The target was 5'-methylthioadenosine/S-adenosylhomocysteine nucleosidase (mtnN) from Buchnera aphidicola subsp. Baizongia pistaciae.

Target sequence: MKKEIKKNYRIGIIAALQQEVQILFNKLKNYKINKISNITFYIGNIHNIHVVLAKSGVGKVFSGITCALLLQKYKVKFIINIGSAGSLNKNLKPGSIIIPTNVCYHDVNLTAFGYSIGQIKNCPKTFLSNTLMLKLTEKYLFENKIKYQKKLMISGDIFIDTCEKKSLLKKRFPKAIAVDMEAAAIAHVCYQFNIPILIIKSISDSSDINAADNFKYFINLASKNSSLVTINVLQTLFKNTKNILFDNNNRC

Starting nanobody, numbered sequentially along the chain: EVQLLESGGGEVQPGGSLRLSCAASGFTFSSYWISWYRQAPGKQREWVSTITSGGSTNYAESVKGRFTISRDNAKNTLYLQMSSLRAEDTAVYYCATHYDLTSGEYYEFDYWGQGTLVTVKP

Folding the sequences together gives this model.
């Protein structure tokens, strides 16, 4: 039954920084806090959905470990990665919403062995977001007149803060619209464990000489926007499509 | 209808001053974070300054100490006071808003108006 299925299904929500999780944490009901190493988990409910919210720390290793713990210790069935990203597209301003269709690494290069730039051995060229979750998120955004982009996002353990670094990434990944430090690693873990992922990011900077200052200044705006979209997507998923959360056959 | 209209550009000598205005209409101006951007001939548009709905300000390193952003919510107007102008400040200046989805109503305007031209003579 819809109510019984919903009660037994946990959603993992992961972001790197406290600012990026704070609004969701403030919405969490009947929660407890658990720390494993330097990773903080907040376990509770948002809109009567069982949620494990994780503050992972910055970068691929922290986010990869956090995601694996969400899947194996907390048995979450679906991952949402939220937070901020740098823009690679002149039409994306701080506060803009992106829901990447796919992600890959920008700091992996195995081309000497016949792989595409950004491709890990024995993995696809890019990691896909769940198609049904993307469509549901797009419906919410369209109905509320919220503009967004859905394209490739790239991840690596480098904060992009110069025109040279930005230009190199745009040349190597011409379809990429944004860059972060976590999403590809989280998606990679989800791929290995056959768990659906949705990625909701908001722009905090333009990946240029002003990027660090803009990140510091805009991180709270980006965090508000990514969190609000996430909260409403959770509510929409709860009301409109019980089968998405429990039907693993719709995985790509 | 949502509009942003830039004005106040002109020609000025190096070291001179100008004040730019951006008149806003068709939305709740006081709820939005608003920025100035500029685009020099043959270059990409770049961020100059931002003011939040609460009045907090931030500036690109290239303009810190020379430019001051402000807003008048009663008049729905954004300002950029420019001083100690240099040849490198020559550009078309644009204003733009940033989403704050916690404000309630959402309007997308992907709008770069005509801008206002600032020319600093060599």

Every structure and outcome described here was computed, and none was measured.

## Step 1: A96Y, H98Y, Y99H, E108W

The call for the CDR3 edits A96Y, H98Y, Y99H and E108W was that predicted binding went sharply down. In the starting nanobody, Ala96 had touched target Lys93, His98 and Tyr99 had hydrogen-bonded to the target backbone at Pro94 and Lys147, and Glu108 had rested against Lys147.

The variant could not be placed reliably on the target. Three larger side chains may have crowded the loop, but no single edit could be blamed. The starting design remained the parent.

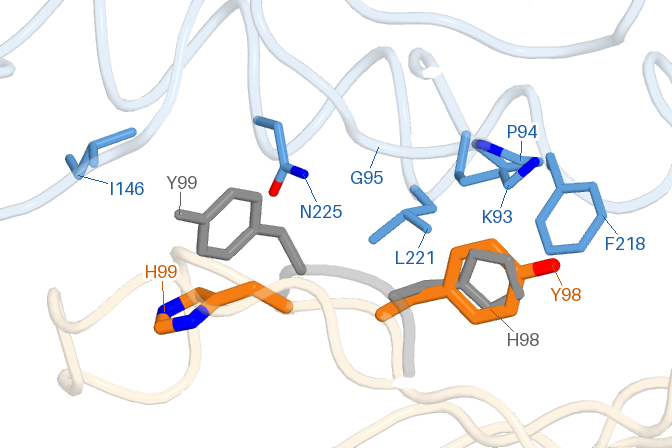
Y99H and H98Y with target Lys93, Pro94, Gly95 and Phe218 among the residues drawn; old side chains are gray, new ones orange and target residues blue. Throughout, dashed lines are the polar contacts of just the one model drawn; the text follows the consensus of the predictions, so the two can differ.

## Step 2: H98G

H98G was evaluated alone, and the prediction was strongly unfavorable. Binder His98 had lain against target Pro94 and Phe218 while hydrogen-bonding to the Pro94 backbone. With glycine, no dependable binding mode emerged. Removing the ring probably emptied that space and loosened CDR3, and the edit was dropped.

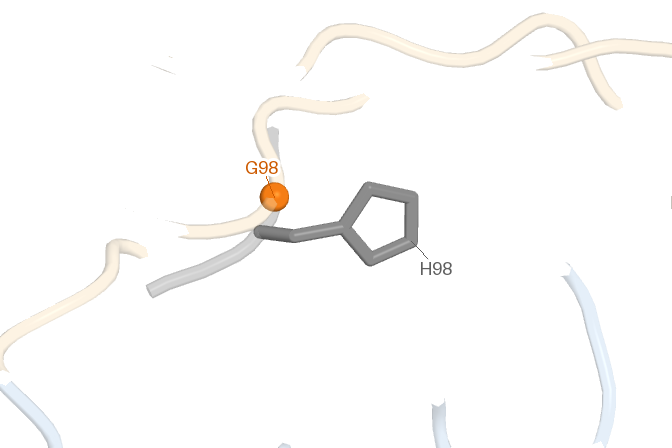
H98G, with the old binder laid onto the new pose and no target residue near enough to draw.

## Step 3: W33M, L101H, E108Y

Predicted binding after W33M, L101H and E108Y deteriorated greatly. Binder Trp33 had covered target Tyr217, Phe218 and Leu221, Leu101 had nestled among target Ile146, Asn225 and Leu228, and Glu108 had met target Lys147.

The new complex was too uncertain to read. A polar histidine may have suited the largely hydrophobic leucine site poorly, although that edit was not isolated. The parent was kept.

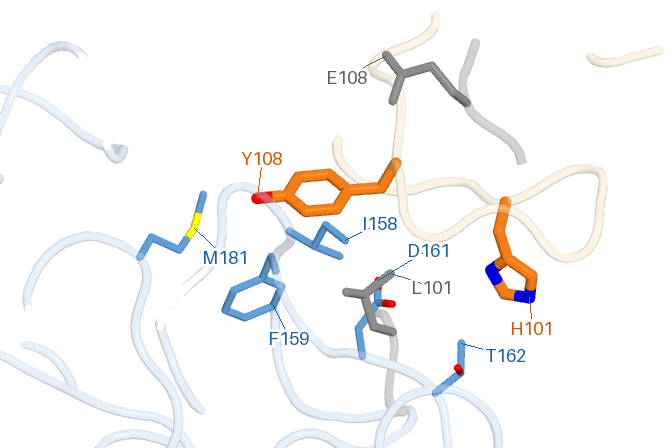
L101H and E108Y, with the old binder laid onto the new pose, near target Ile158, Phe159, Asp161, Thr162 and Met181.

## Step 4: W33Y, I34M, T102S, E108H

The effect of W33Y, I34M, T102S and E108H on predicted binding was favorable, and all four were carried forward. Binder Tyr33 kept an aromatic ring against target Phe218 and Leu221, while Ser102 added a hydrogen bond to target Lys224. Neither Met34 nor His108 held a steady contact.

Elsewhere, binder Lys64 gained a salt bridge to target Asp213, and Asn58 bonded to that residue's backbone. These polar gains may have outweighed the contacts that binder positions 33, 50, 52 and 56 lost with target Tyr217.

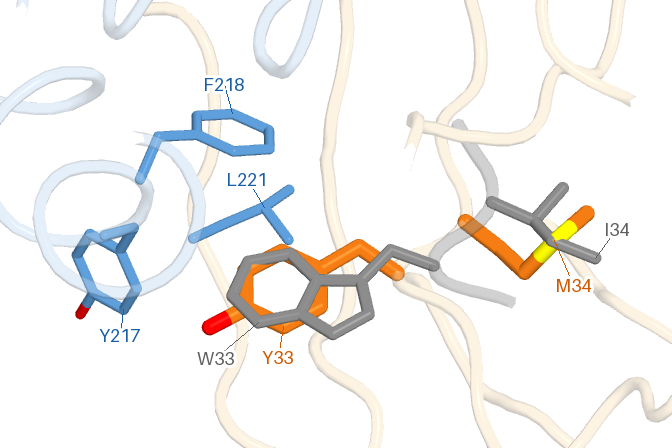
W33Y and I34M with target Tyr217, Phe218 and Leu221.

## Step 5: T50V, T52Y, H108D

For T50V, T52Y and H108D, the call was a steep fall in predicted binding. In the parent, Thr50 had touched target Phe218, Thr52 had only grazed target Tyr217, and His108 had lacked a stable partner. The variant had no trustworthy placement, perhaps because a tyrosine at position 52 needed more room than was available. The set was discarded.

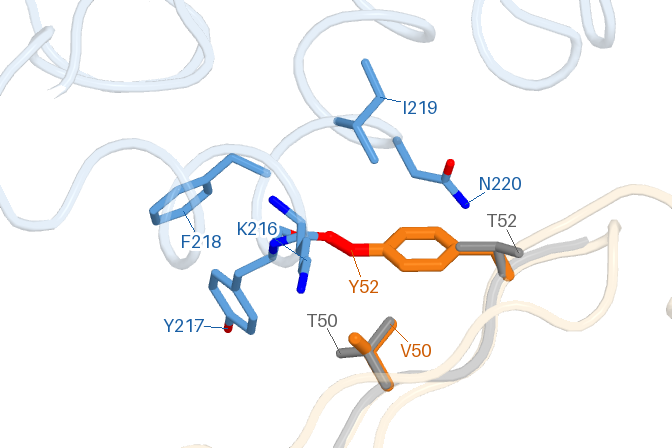
T52Y and T50V, with the old binder laid onto the new pose, beside target Lys216 through Asn220.

## Step 6: T50V, H108D

T50V and H108D were evaluated without T52Y, and the predicted effect was favorable. This variant became the parent, and the comparison identified T52Y as the damaging edit in step 5.

Binder Val50 retained the contact with target Phe218, while Asp108 reached target Lys147 and formed a salt bridge. That pairing of opposite charges was a plausible source of the gain, which came despite the loss of a backbone hydrogen bond between binder Glu61 and target Asn210.

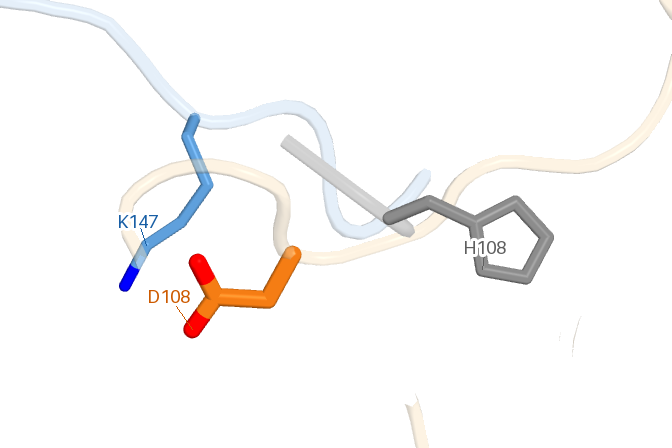
H108D with target Lys147.

## Step 7: Y59R, Y99E, D100T, L101T

After Y59R, Y99E, D100T and L101T, modelled binding deteriorated severely. Binder Tyr59 had merely brushed target Asp213, but the other three had been well engaged. Tyr99 had leaned on target Lys147, Asp100 had paired with target Lys224, and Leu101 had fitted against target Ile97, Ile146 and Leu228. Both Tyr99 and Leu101 had made backbone hydrogen bonds to target Asn225.

No credible complex remained, plausibly because hydrophobic bulk and a salt bridge were removed together. The parent stood.

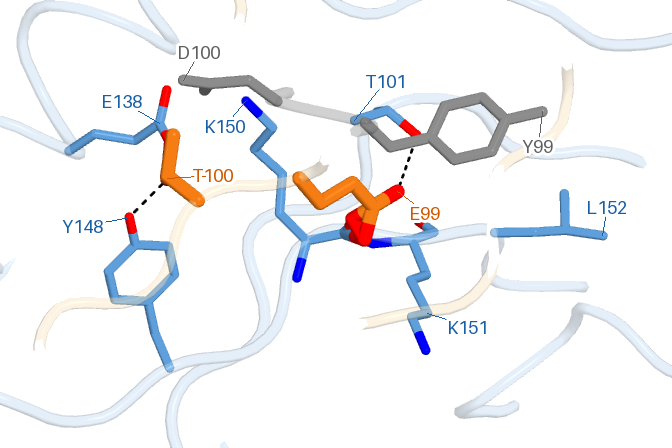
Y99E and D100T, with the old binder laid onto the new pose, near target residues including Glu138, Tyr148, Lys150 and Lys151.

## Step 8: T97A

The effect of T97A on predicted binding was neutral. Binder Thr97 had made a backbone hydrogen bond to target Lys93, whereas Ala97 only skimmed that residue. Neither the bond nor the threonine side chain seemed essential in this setting, and the parent was retained.

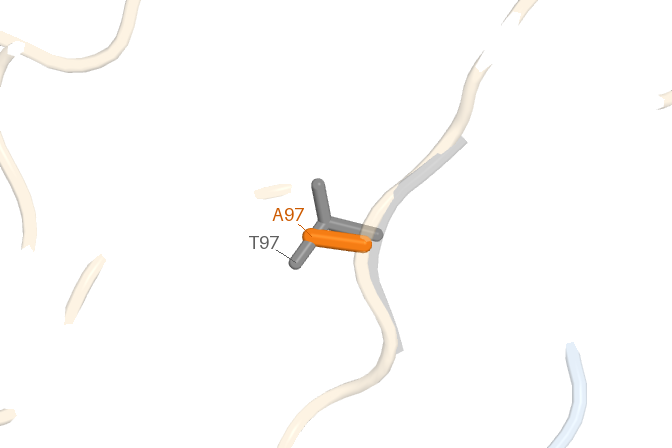
T97A, with no target residue near enough to draw.

## Step 9: V50T, S102D

The call for V50T and S102D was that predicted binding stayed flat. Binder Thr50 kept its contact with target Phe218 and, along with Thr52 and Ser56, gained backbone hydrogen bonds to target Tyr217. Binder Asp102 touched target Lys224 and Leu228 but lacked the serine's hydrogen bond. The added contacts did not explain the unchanged result, and neither edit was adopted.

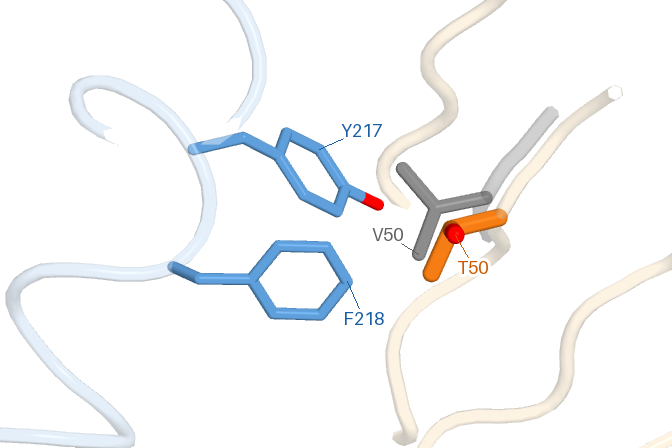
V50T with target Tyr217 and Phe218.

## Step 10: T52S, T97A, Y106V, F109Y

T52S, T97A, Y106V and F109Y were evaluated together, and the prediction was favorable, making this the new parent. Binder Tyr109 kept its backbone bond to target Lys93, settled against Ser96 and Lys147, and hydrogen-bonded to the Lys147 backbone, presumably through its new hydroxyl. Binder Ser52 and Ser56 gained backbone bonds to target Tyr217, which Tyr33 also touched again.

Binder Val106 met target Lys145 instead of Asn144 and Ile146, and Ala97 held the backbone bond to Lys93. The additions around positions 52 and 109 offered likely explanations, but neither edit was tested alone.

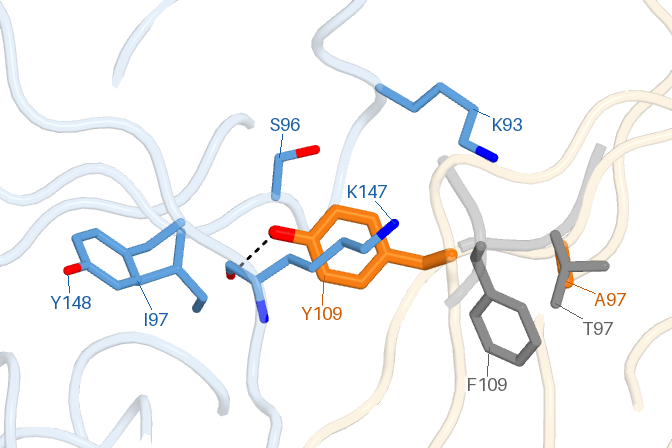
F109Y and T97A with target Lys93, Ser96, Ile97, Lys147 and Tyr148.

## Step 11: S56I, D100L

Computed binding after S56I and D100L became far worse. Binder Ser56 had supplied a backbone hydrogen bond to target Tyr217, and Asp100 had lain against target Leu221 while forming a salt bridge with Lys224.

The variant's position on the target was unresolved. Leucine could not replace the charge pair, and isoleucine may have crowded CDR2, so either could have contributed. Both were rejected.

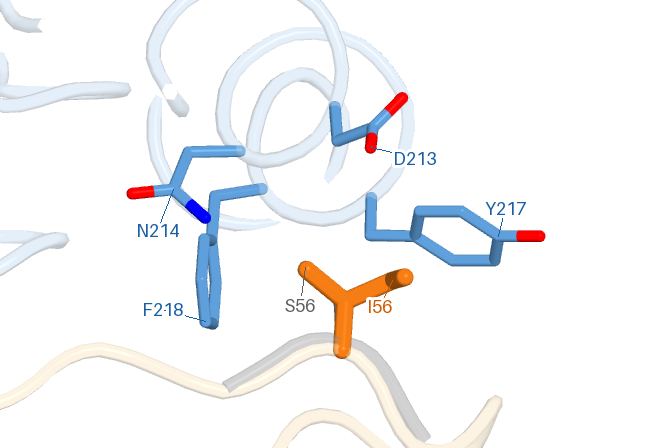
S56I, with the old binder laid onto the new pose, near target Asp213, Asn214, Tyr217 and Phe218.

## Step 12: S56T

The predicted effect of S56T on binding was neutral. Binder Thr56 preserved the backbone bond to target Tyr217, suggesting that a second small hydroxyl residue fitted here. Changes elsewhere may have balanced out: target Asp213, for example, gained a hydrogen bond from binder Asn58 but lost its salt bridge with Lys64. The parent did not change.

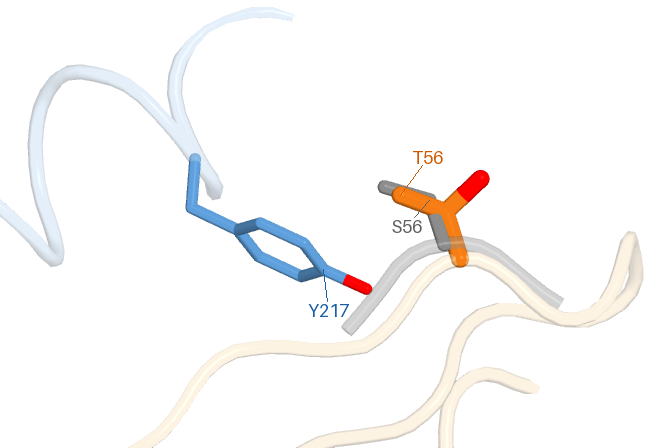
S56T with target Tyr217.

## Step 13: S53T, A96T

For S53T and A96T, the call on predicted binding was flat. Binder position 53 had no lasting target contact with either side chain. Thr96 added a hydrogen bond to target Lys93, but some packing was lost elsewhere, including that of binder Tyr33 against target Leu221. The exchange apparently brought no net benefit, and the parent was kept.

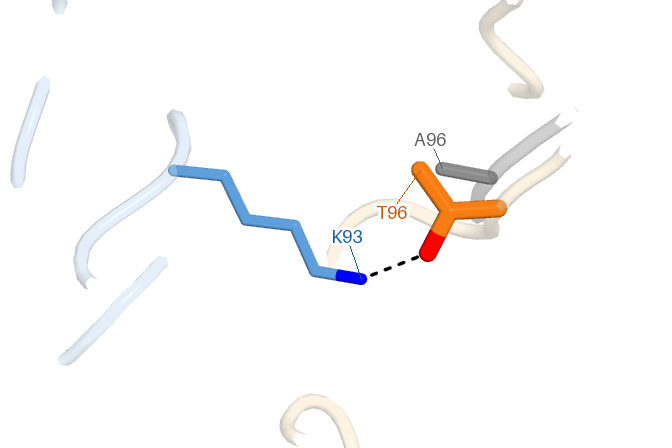
A96T with target Lys93.

## Step 14: S56T, A97S, S103T

S56T, A97S and S103T were evaluated as a group, and the computed outcome was favorable, so all three entered the parent. Binder Thr56 and Ser97 maintained the backbone bonds to target Tyr217 and Lys93, respectively, while Thr103, like the serine before it, had no steady partner. Binder Asp108 lost its packing against target Lys147.

These contacts did not account for the gain. Since S56T alone had been neutral, the benefit probably involved one of the other edits or the combination.

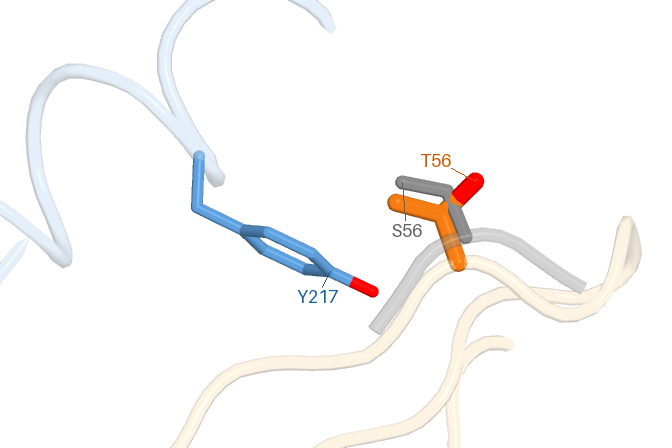
S56T beside target Tyr217.

## Step 15: S102D

Predicted binding after S102D remained comparable to the parent's. Binder Asp102 replaced the serine's hydrogen bond to target Lys224 with a salt bridge and also touched target Leu228. Binder Asp100 already paired with that lysine, so a second negative charge may have had little to add. Serine was retained.

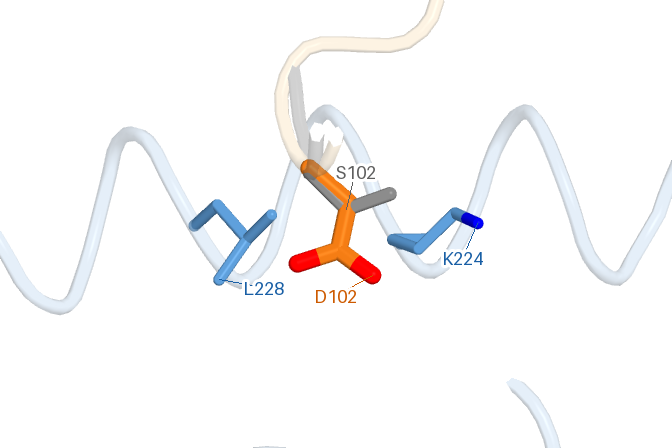
S102D with target Lys224 and Leu228.

## Step 16: A96T

The effect of A96T alone on modelled binding was neutral. Binder Thr96 again hydrogen-bonded to target Lys93, but binder Asp110 lost its salt bridge to the same residue. The lysine seemed to have traded one partner for another, and the edit was left out.

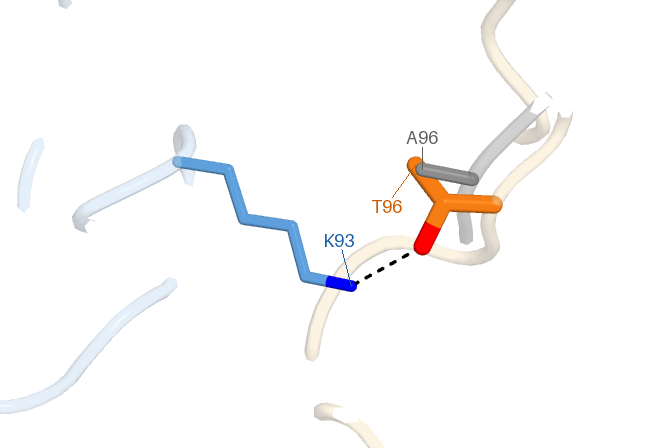
A96T beside target Lys93.

## The resulting design

The best design was the parent established in step 14, with predicted binding far better than that of the starting nanobody and a confidently modelled interface. It carried W33Y, I34M, T50V, T52S, S56T, T97S, T102S, S103T, Y106V, E108D and F109Y.

Final sequence: EVQLLESGGGEVQPGGSLRLSCAASGFTFSSYYMSWYRQAPGKQREWVSVISSGGTTNYAESVKGRFTISRDNAKNTLYLQMSSLRAEDTAVYYCASHYDLSTGEVYDYDYWGQGTLVTVKP

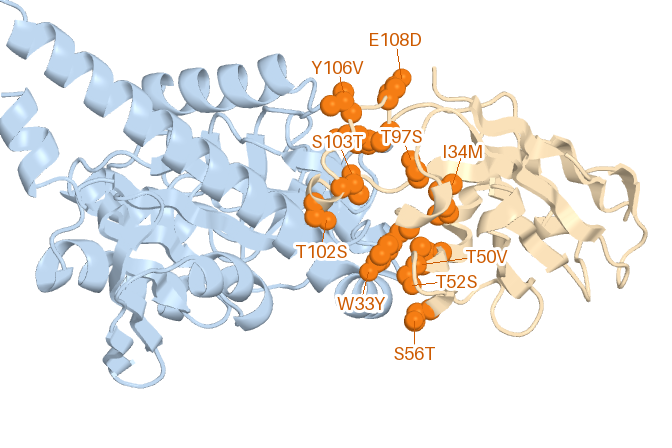
The whole final complex, with the target pale blue, the binder pale orange and side chains that differ from the start as orange spheres.

## What the target wanted from a binder

The predictions favored an intact CDR3 core: His98 against target Pro94 and Phe218, aromatic Tyr99 beside Ile146, acidic Asp100 paired with Lys224, and hydrophobic Leu101 against Ile146 and Leu228. Every variant that altered this stretch fared far worse, although only His98 was tested alone.

Around that core, the predictions favored polar partners for the target's lysines. Binder Asp108 and Asp110 paired with target Lys147 and Lys93, Tyr109 bonded to the Lys147 backbone, and either serine or aspartate served at position 102 beside target Lys224. The target's Tyr217, Phe218 and Leu221 patch suited an aromatic residue at binder position 33, valine or threonine at 50, and small hydroxyl residues at 52 and 56.

The clearest things to avoid were glycine at binder position 98 and a bulky tyrosine at 52. Grouped edits also cautioned against removing the charge at 100 or placing a polar residue at 101. Offering another bond to an already partnered lysine, as A96T did, brought no predicted gain.